Nanobody variants against a TonB-dependent receptor from Formosa

The surface covered by the binder was a patch of β-strands and neighboring loops on a TonB-dependent receptor from Formosa. Hydrophobic side chains stood out from the strands, with polar and acidic groups around them. The target sequence may represent only one domain of the receptor, and the binder was a nanobody (VHH) of 116 residues. All structures and binding outcomes were predictions from a modeled interface, computed rather than measured.

Target sequence: MSLKLTIFYLLFSFVSIPQEIKISGKVQDQNDLPISYANIILINKQDSSKILGTITNESGYFVIENIQAGTYNLEVSFVGYSSYTSELVIDKVLYLEPVALKEASQEELKVIEVFVDEPNE

Starting nanobody: QLQLVESGGGLVQAGGSMRLSCAASGSISGDLMGWHRQAPGKQRELVAAILNITTYYDDSVKGRFTISRDNTKNTVYLQMNSLKVEDTAVYYCARNDLQTSTEDYWGQGTQVTVSS

The predicted pose of the binder on its target:
């Protein structure tokens, strides 16, 4: 009787199910206006072999799904703006504070122009 | 299926420069593309990634490497400057999952060897 209960508790304690997590947020400018189609990249700091990404919708919102719990670097950028980088500990669903992008400096704009001379289809 | 072919690797002296190319068999416009590397006996690690004009760099290469893309040629580049012996690895081009895809595409890799 007691041995069966012990086995039951041990089996219960050994079950570990990976939890897939969702995060969401908004990207905006310094005037709180939404930035549509801003680029979002999420990198696991302990396993960078897999990266996740998305873009903001017309209202400036984004969602990233299927995230394993861990510590991540978040990169947010849009043409004409300085990149935003943040470290996130993701262990549950997160609703991020709005990300406000700062307009790029004149020196940054010169560098961006060199890299943005490709036509987009 | 999308095919990715890396080229441009080889032997280079420390302090030198090299440009890797990743030619895709179809459009990569709007895709999240990455360069990864794997040194002997090490885990594969992300070196750089690009989504449209947004770039990411590992701290070990920031300021030395530049990722770029040419959508008219369906090609991703990695410009590597100020190369160090520790940059020696097989470099892989990858198209990474954009949150809703279950498939990743990888190239065959190109060897980069940096001699002192």
């Amino acid at each position: 009787m007691s041995l069966k209960l012990t086995i039951f508790y041990l089996l219960f304690s050994f079950v570990s199910i990976p939890q897939e997590i969702k995060i969401s947020g908004k990207v905006q400018d310094q005037n709180d206006l939404p930035i549509s189609y801003a680029n979002i990249i999420l990198i696991n700091k302990q396993d960078s072999s897999k990266i996740l990404g998305t873009i903001t919708n017309e209202s400036g919102y984004f969602v990233i799904e299927n995230i394993q719990a861990g510590t991540y670097n978040l990169e947010v950028s849009f043409v004409g703006y300085s990149s935003y980088t943040s470290e996130l500990v993701i262990d549950k669903v997160l609703y991020l504070e709005p990300v406000a992008l700062k307009e790029a400096s004149q020196e940054e704009l010169k560098v961006i122009e060199v890299f943005v001379d490709e036509p987009n289809e | 299926q999308l095919q990715l072919v890396e080229s441009g690797g080889g032997l280079v002296q420390a302090g030198g420069s090299m440009r890797l190319s990743c030619a895709a068999s179809g459009s990569i416009s709007g895709d999240l593309m990455g360069w990864h590397r794997q040194a002997p006996g090490k885990q594969r690690e992300l070196v750089a990634a690009i989504l449209n004009i947004t770039t990411y760099y590992d701290d070990s290469v920031k300021g030395r490497f530049t990722i770029s893309r040419d959508n008219t040629k369906n090609t991703v580049y990695l410009q590597m400057n100020s190369l160090k012996v520790e940059d020696t690895a097989v470099y892989y081009c990858a198209r990474n999952d954009l949150q809703t895809s279950t498939e990743d595409y990888w190239g065959q890799g190109t060897q980069v060897t940096v001699s002192s």

Residues were numbered sequentially along each chain, without an antibody numbering scheme. In the starting model, the binder's CDR1 residue Leu32 lay against target Ile41, Ile51 and Leu52. CDR2 gathered around target Asn39, CDR3 reached target Ile51 and Gly53, and the framework met the target loop carrying Ser48 and Ser49. Each candidate was made from the best design so far, called the current lead, and compared with it.

1. D97I was predicted to be neutral for binding. The binder's Asp97, in CDR3, had only grazed target Ile51, and isoleucine found no lasting partner. Binder Thr54 also stopped packing against target Ile41 and Ser77. A hydrophobic side chain apparently offered little with no surface to settle on, and the starting design remained the current lead.

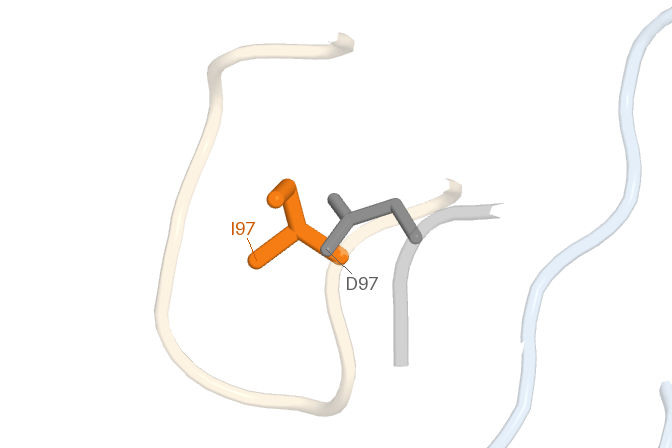
The D97I swap, with the old side chain gray and the new one orange; target residues, blue in close-ups, were too distant to be drawn here. Here and below, any dashes link polar atoms that lie close in one sampled model; the text counts only contacts that most of the models share.

2. The model output for Y56R was essentially unaltered binding to the target. In CDR2, Tyr56 had rested on target Ile43, and arginine kept that contact while adding a salt bridge to target Glu75. The binder shifted, gaining a hydrogen bond from its Gln43 to target Asp47 but losing packing on target Asn39 and Ile41. Gains and losses may have canceled, and the swap was not kept.

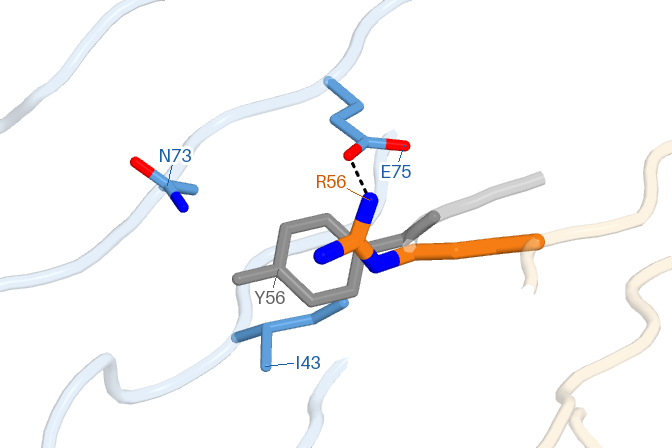
The Y56R swap beside target Ile43, Asn73 and Glu75.

3. With I53D made, the binder was expected to bind the target better. Ile53 of CDR2 had leaned on target Phe78 and Val79, whereas aspartate held no steady contact in the shifted pose. Some CDR2 packing on target Asn39 and Ile41 also went, so the contacts did not explain the gain. This candidate became the current lead.

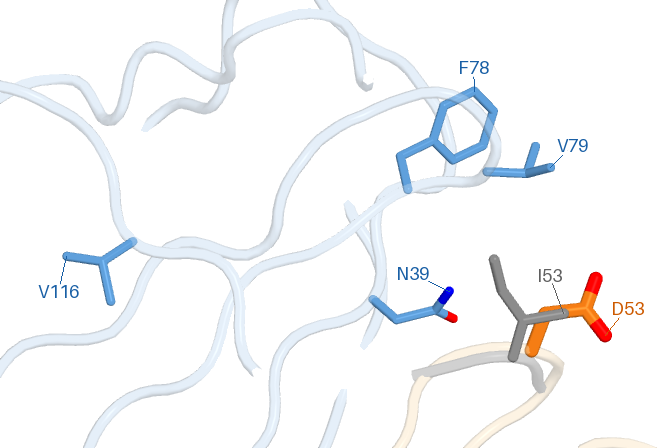
The I53D swap with target Asn39, Phe78, Val79 and Val116.

4. A49R/S101I was predicted to be highly unfavorable for binding. Ala49 of CDR2 had lightly touched target Ile51, and Ser101 of CDR3 had brushed target Leu52 and Asn66. The variant could not be placed reliably on the target. Arginine may have been too large for the space around the alanine, but the effects of the swaps could not be separated, and both were dropped.

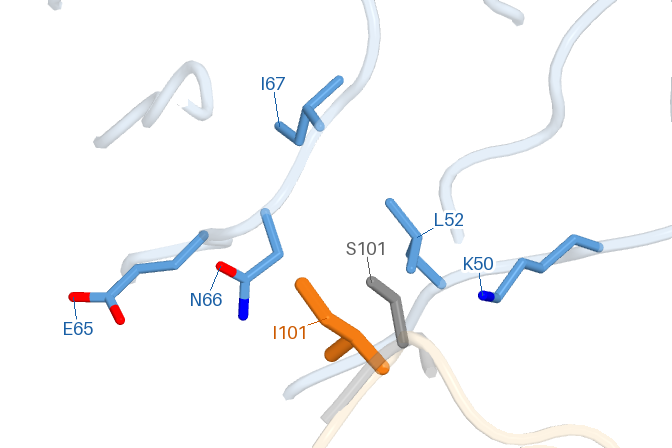
The S101I swap, laid onto the earlier design's pose, near target Lys50, Leu52, Glu65 and Asn66.

5. For S101N, the model indicated about the same binding. Where serine had made only glancing contact, the binder's Asn101 packed against target Leu52 and hydrogen-bonded to the backbone of target Gly53. CDR2 also regained packing on target Asn39 and Ile41. Polar groups must shed water to meet a partner, which may have offset these additions. The current lead kept its serine.

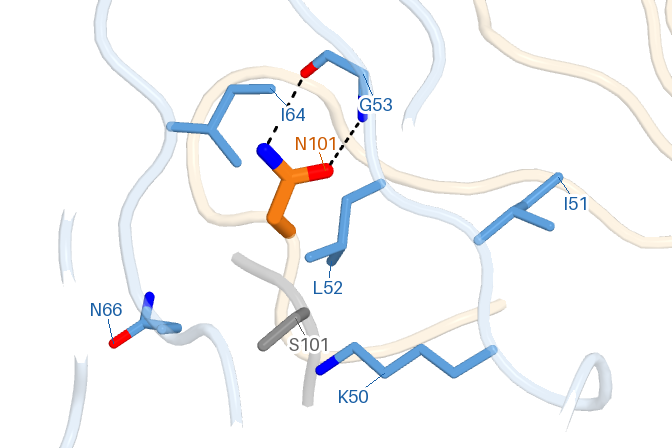
The S101N swap with target Ile51, Leu52, Gly53 and Asn66.

6. Given A49W/S101T, the binder was expected to bind far worse. The light contacts of binder Ala49 and Ser101 gave way to a model with no dependable pose, and the pair was set aside. Both candidates that enlarged Ala49 had fared badly, while position 101 had accepted asparagine. This suggested crowding near target Ile51, although position 49 had not been changed alone.

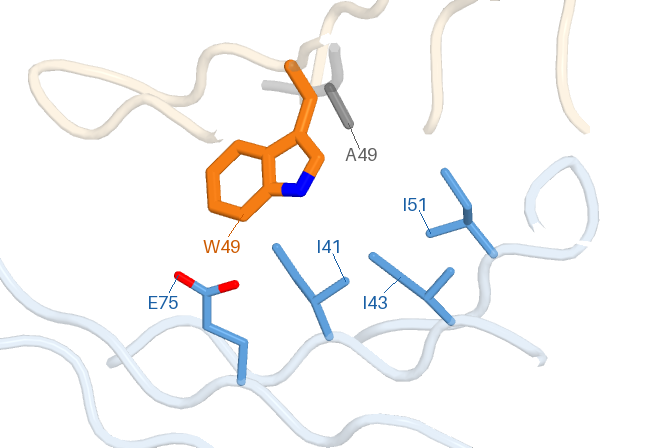
The A49W swap among target Ile41, Ile43, Ile51 and Glu75.

7. L51S/N52T was computed to be strongly unfavorable for binding. In CDR2, Leu51 had covered target Asn39 and Ile41, and Asn52 had hydrogen-bonded to that same asparagine. Together the swaps removed a hydrophobic side chain and replaced an amide with a shorter, branched alcohol. The resulting pose was too uncertain to show which mattered, and neither was retained.

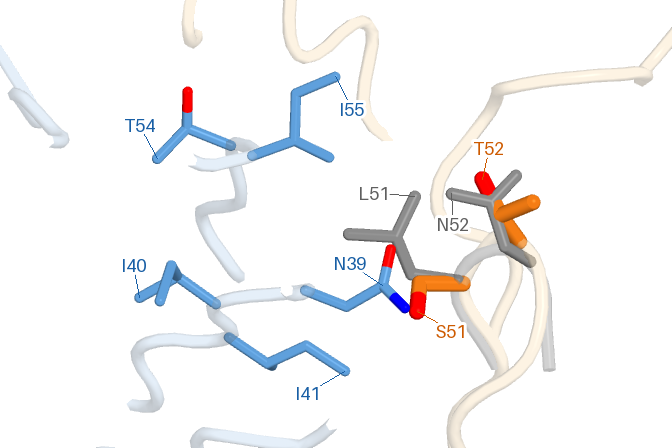
The L51S/N52T swaps, laid onto the earlier design's pose, near target Asn39, Ile41, Thr54 and Ile55.

8. The model output for L32F was severely impaired binding. Leu32 of CDR1 had nestled among target Ile41, Ile51 and Leu52, but with phenylalanine no convincing arrangement emerged. Both side chains were hydrophobic, so the likelier difficulty was fitting a broad, rigid ring where a branched chain had sat. Leucine stayed.

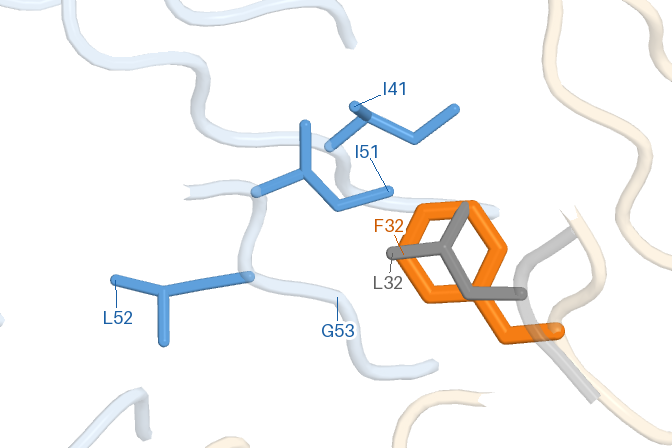
The L32F swap facing target Ile41, Ile51, Leu52 and Gly53.

9. With L51F made, the binder was predicted to bind the target worse. Its Leu51 had lain against target Asn39 and Ile41, and the phenylalanine variant had no trustworthy pose from which to read contacts. Extra bulk may have disturbed the approach of CDR2 to the strand. The setback was smaller than for L32F, and the current lead was unchanged.

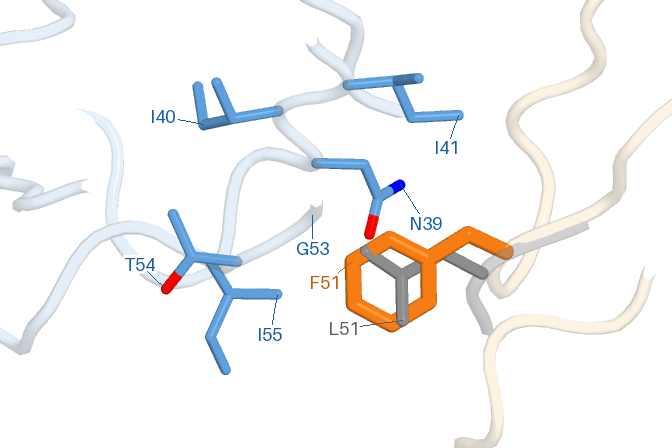
The L51F swap with target Asn39, Ile41, Gly53 and Ile55.

10. D97R was predicted to be highly favorable for binding. In the current lead, binder Asp97 had no stable partner. Arginine packed along target Leu52 and Asn66 and hydrogen-bonded to the backbone of target Glu65 and Asn66, while its own backbone bonded to that of target Gly53. As the pose shifted, binder Gln99 also made a backbone bond with target Gly53, and framework Gln43 engaged target Asp47. A long side chain tipped with hydrogen-bond donors could plausibly span strand and loop as neither aspartate nor isoleucine had. The current lead now carried I53D/D97R.

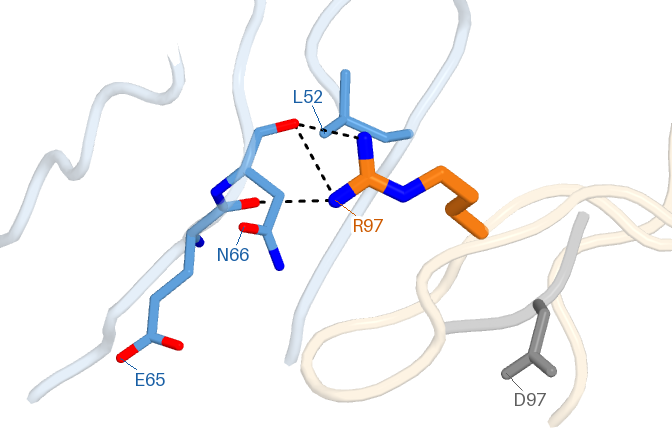
The D97R swap beside target Leu52, Glu65 and Asn66.

11. For N96E, the model indicated much weaker binding. Asn96 of CDR3 had packed against target Ile51, and glutamate did likewise, though binder Gln43 lost its packing on target Asp47. So small a change in contacts hardly accounted for the result. Holding a charge against a hydrophobic residue was one possible cost. The swap was discarded.

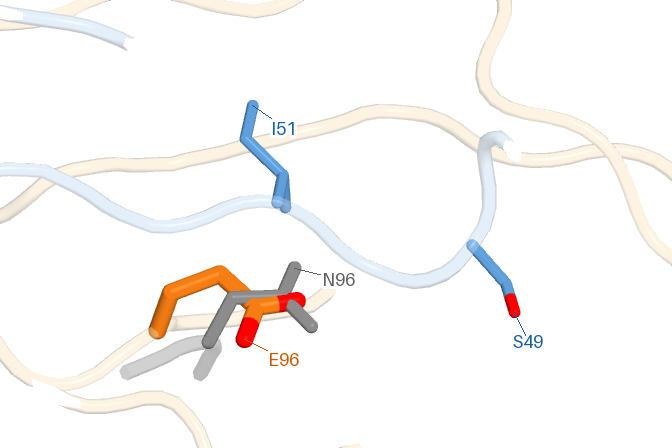
The N96E swap near target Ser49 and Ile51.

12. Carrying L32Y, the binder was expected to bind far worse. Its Leu32 had been resting on target Ile51 and Leu52, and tyrosine left the placement of the nanobody unresolved. The agreement with phenylalanine strengthened the inference that this site could not accommodate an aromatic ring. Leucine was again retained.

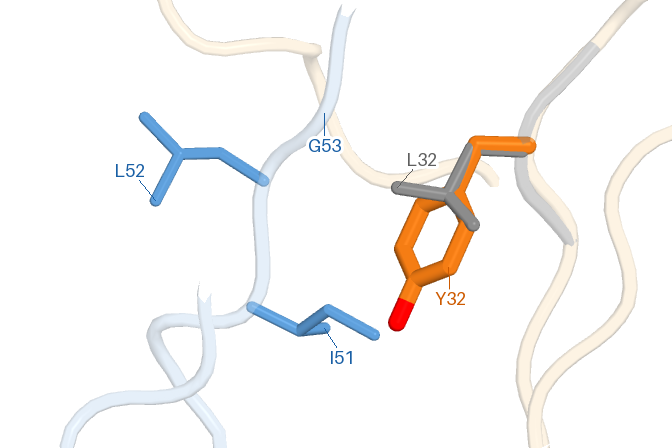
The L32Y swap, laid onto the earlier design's pose, with target Ile51, Leu52 and Gly53.

13. N96M was computed to be very unfavorable for binding. Methionine still met target Ile51, as asparagine had, but the binder moved and its Leu98 came away from target Thr54. Because an uncharged replacement had also done badly, charge alone could not explain position 96. Glutamate and methionine were both longer than asparagine, suggesting that a compact side chain suited the site. Binder Asn96 stayed.

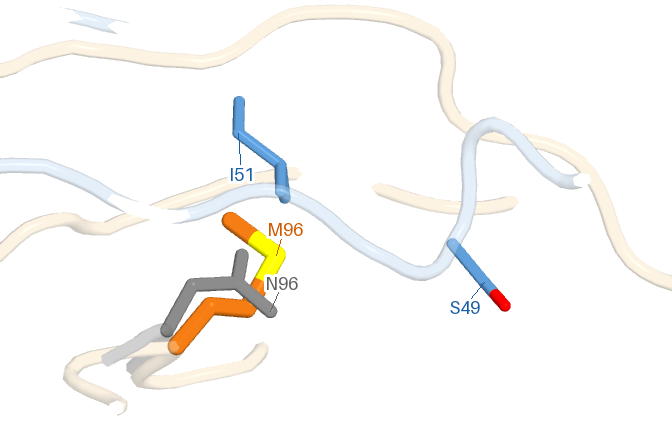
The N96M swap near target Ser49 and Ile51.

14. The model output for R97Y/Q99S was greatly impaired binding. Like arginine, binder Tyr97 touched target Leu52 and bonded to the backbone of target Gly53 and Glu65. It packed on target Glu65 in place of Asn66, and its hydrogen bond to target Asn66 no longer went to the backbone. Binder Ser99 preserved glutamine's contacts with target Gly53 and Thr54 and added a hydrogen bond to the latter. These plentiful contacts left the drop unexplained; losing a positive charge near target Glu65 was one possibility. Neither swap was kept.

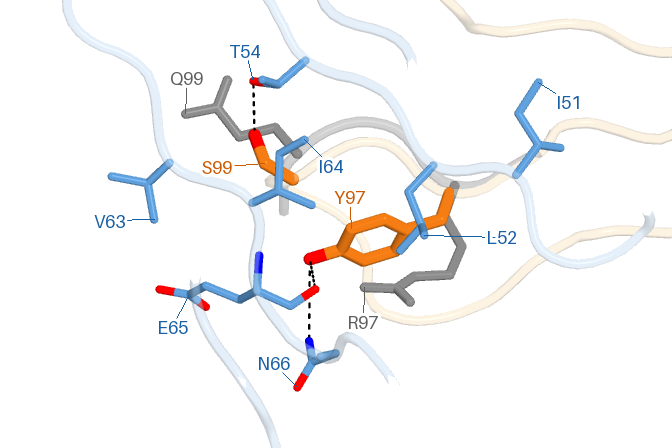
The R97Y/Q99S swaps with target Leu52, Thr54, Glu65 and Asn66.

15. With N52D/D104N made, the binder was predicted to bind much worse. Asn52 of CDR2 had hydrogen-bonded to target Asn39, while Asp104 of CDR3 had skimmed target Ser49 and Ile51. The swaps in effect moved a negative charge from one loop to the other, and no reliable complex resulted. Binder Asn52 had now figured in two poor candidates, but always with another swap, so the cause stayed open. The current lead stood.

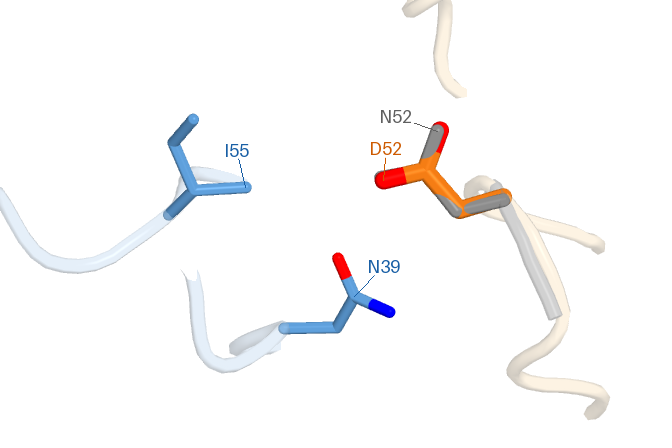
The N52D swap beside target Asn39 and Ile55.

16. T54Y/Q99G was predicted to be favorable for binding. Thr54 of CDR2 had hydrogen-bonded to target Asn39 and Ser77. Tyrosine gave up those bonds, spread across target Asn39, Ile41 and Glu75, and hydrogen-bonded to the glutamate. In CDR3, Gly99 lost glutamine's packing on target Thr54 but kept the backbone bond to target Gly53, and binder Leu32 regained target Ile41. A ring with a polar tip seemed well matched to this mixed surface, although neither swap was tested alone. Both joined the current lead.

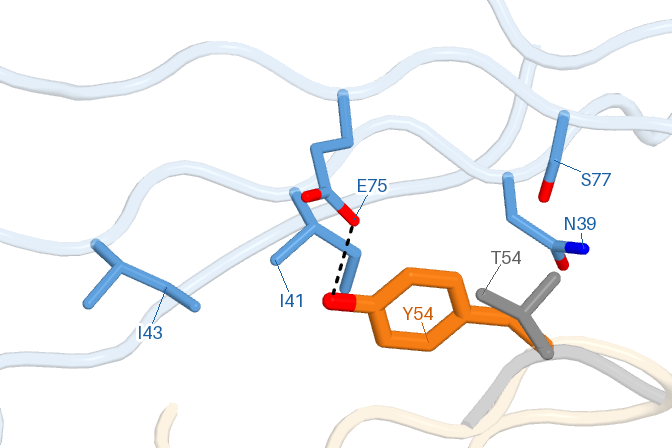
The T54Y swap with target Asn39, Ile41, Ile43, Glu75 and Ser77.

17. For L51S, the model indicated roughly unchanged binding. Binder Leu51 had packed on target Asn39, which serine scarcely reached. Binder Asn52 lost its hydrogen bond to that residue, while framework Arg44 gained contact with target Ser49. Neither the leucine nor that bond appeared essential here. This cast suspicion on N52T in candidate 7, though the surrounding design had since changed. The swap was not adopted.

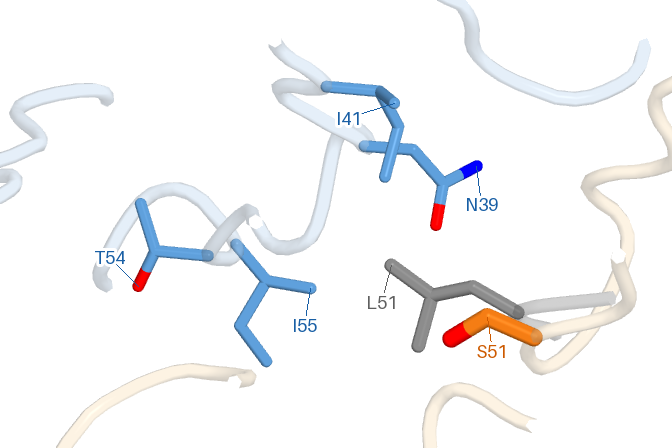
The L51S swap near target Asn39, Ile41, Thr54 and Ile55.

18. Given Y56V, the binder was expected to bind about equally well. Its Tyr56 had contacted target Ile43, whereas valine lay against target Glu75. Nearby, binder Tyr54 traded packing on target Asn39 for target Ser77 and Ser83, and binder Leu51 replaced binder Leu32 on target Ile41. As with arginine, the interface seemed able to rearrange around position 56. The current lead kept its tyrosine.

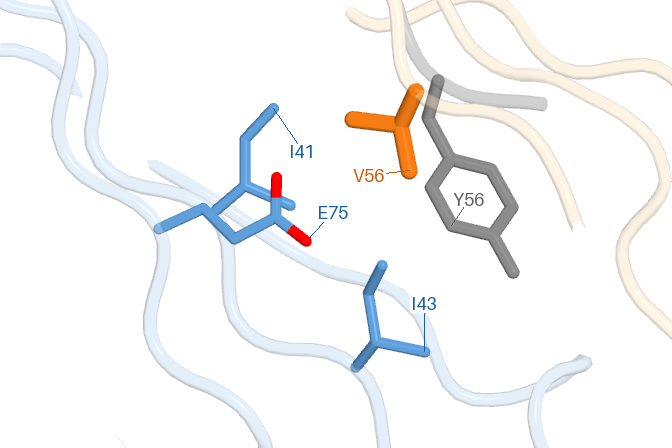
The Y56V swap with target Ile41, Ile43 and Glu75.

19. R97F was predicted to be strongly unfavorable for binding. The network from binder Arg97 to target Leu52, Gly53, Glu65 and Asn66 disappeared, leaving phenylalanine against target Ile51. The pose shifted, and binder Gln43 lost its hydrogen bonds to target Gln46 and Asp47. New packing elsewhere on target Gly53 and Ile41 apparently could not compensate. Hydrophobic bulk seemed a poor substitute for arginine's reach and polar tip, and arginine stayed.

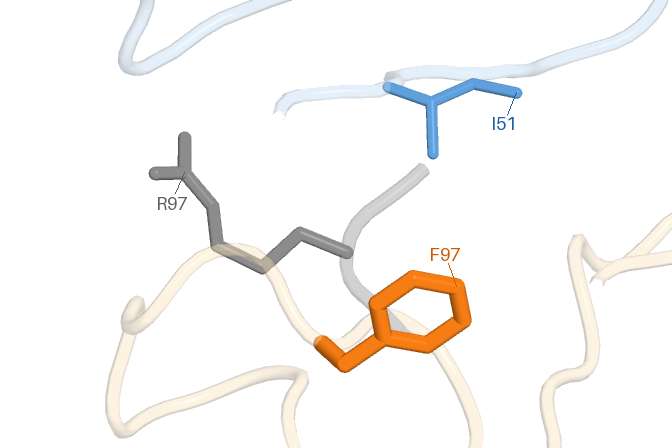
The R97F swap beside target Ile51, with the old binder laid onto the new pose.

The best design overall was candidate 16, which carried I53D/T54Y/D97R/Q99G. It was predicted to bind far better than the starting nanobody, and its interface was modeled with confidence.

Final nanobody: QLQLVESGGGLVQAGGSMRLSCAASGSISGDLMGWHRQAPGKQRELVAAILNDYTYYDDSVKGRFTISRDNTKNTVYLQMNSLKVEDTAVYYCARNRLGTSTEDYWGQGTQVTVSS

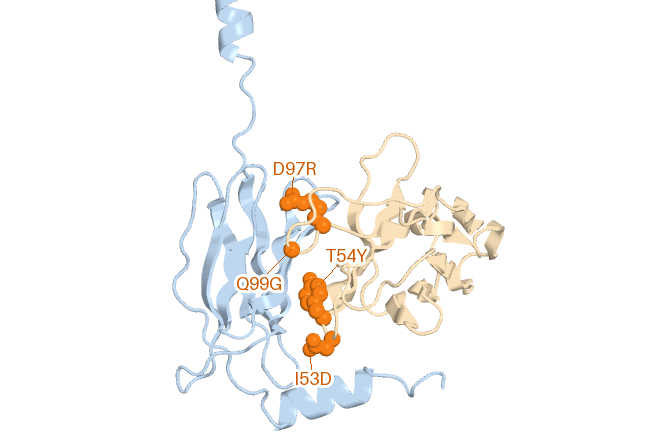
The whole final complex, with the target pale blue, the binder pale orange and the side chains that differ from the start shown as orange spheres.

Taken together, the predictions favored modestly sized side chains over the hydrophobic patch of target Ile41, Ile43, Ile51 and Leu52. Binder Leu32 and Asn96 sat there, alongside framework Leu46, which was never varied. At binder position 97 they favored arginine, reaching to the backbone of target Glu65 and Asn66 while the CDR3 main chain paired with target Gly53.

In CDR2, the predictions favored aspartate at position 53, which in the final model hydrogen-bonded to target Asn39 and the backbone of target Val79. They also favored binder Tyr54, extending toward target Glu75, at least in combination with binder Gly99. Binder position 56 tolerated arginine or valine, position 51 serine and position 101 asparagine, all without clear gain.

The predictions argued against aromatic rings at binder positions 32 and 51, longer side chains at 96, and an aromatic replacement for Arg97. On the weaker evidence of paired swaps, they also favored keeping binder Ala49 small and leaving binder Asn52 in place.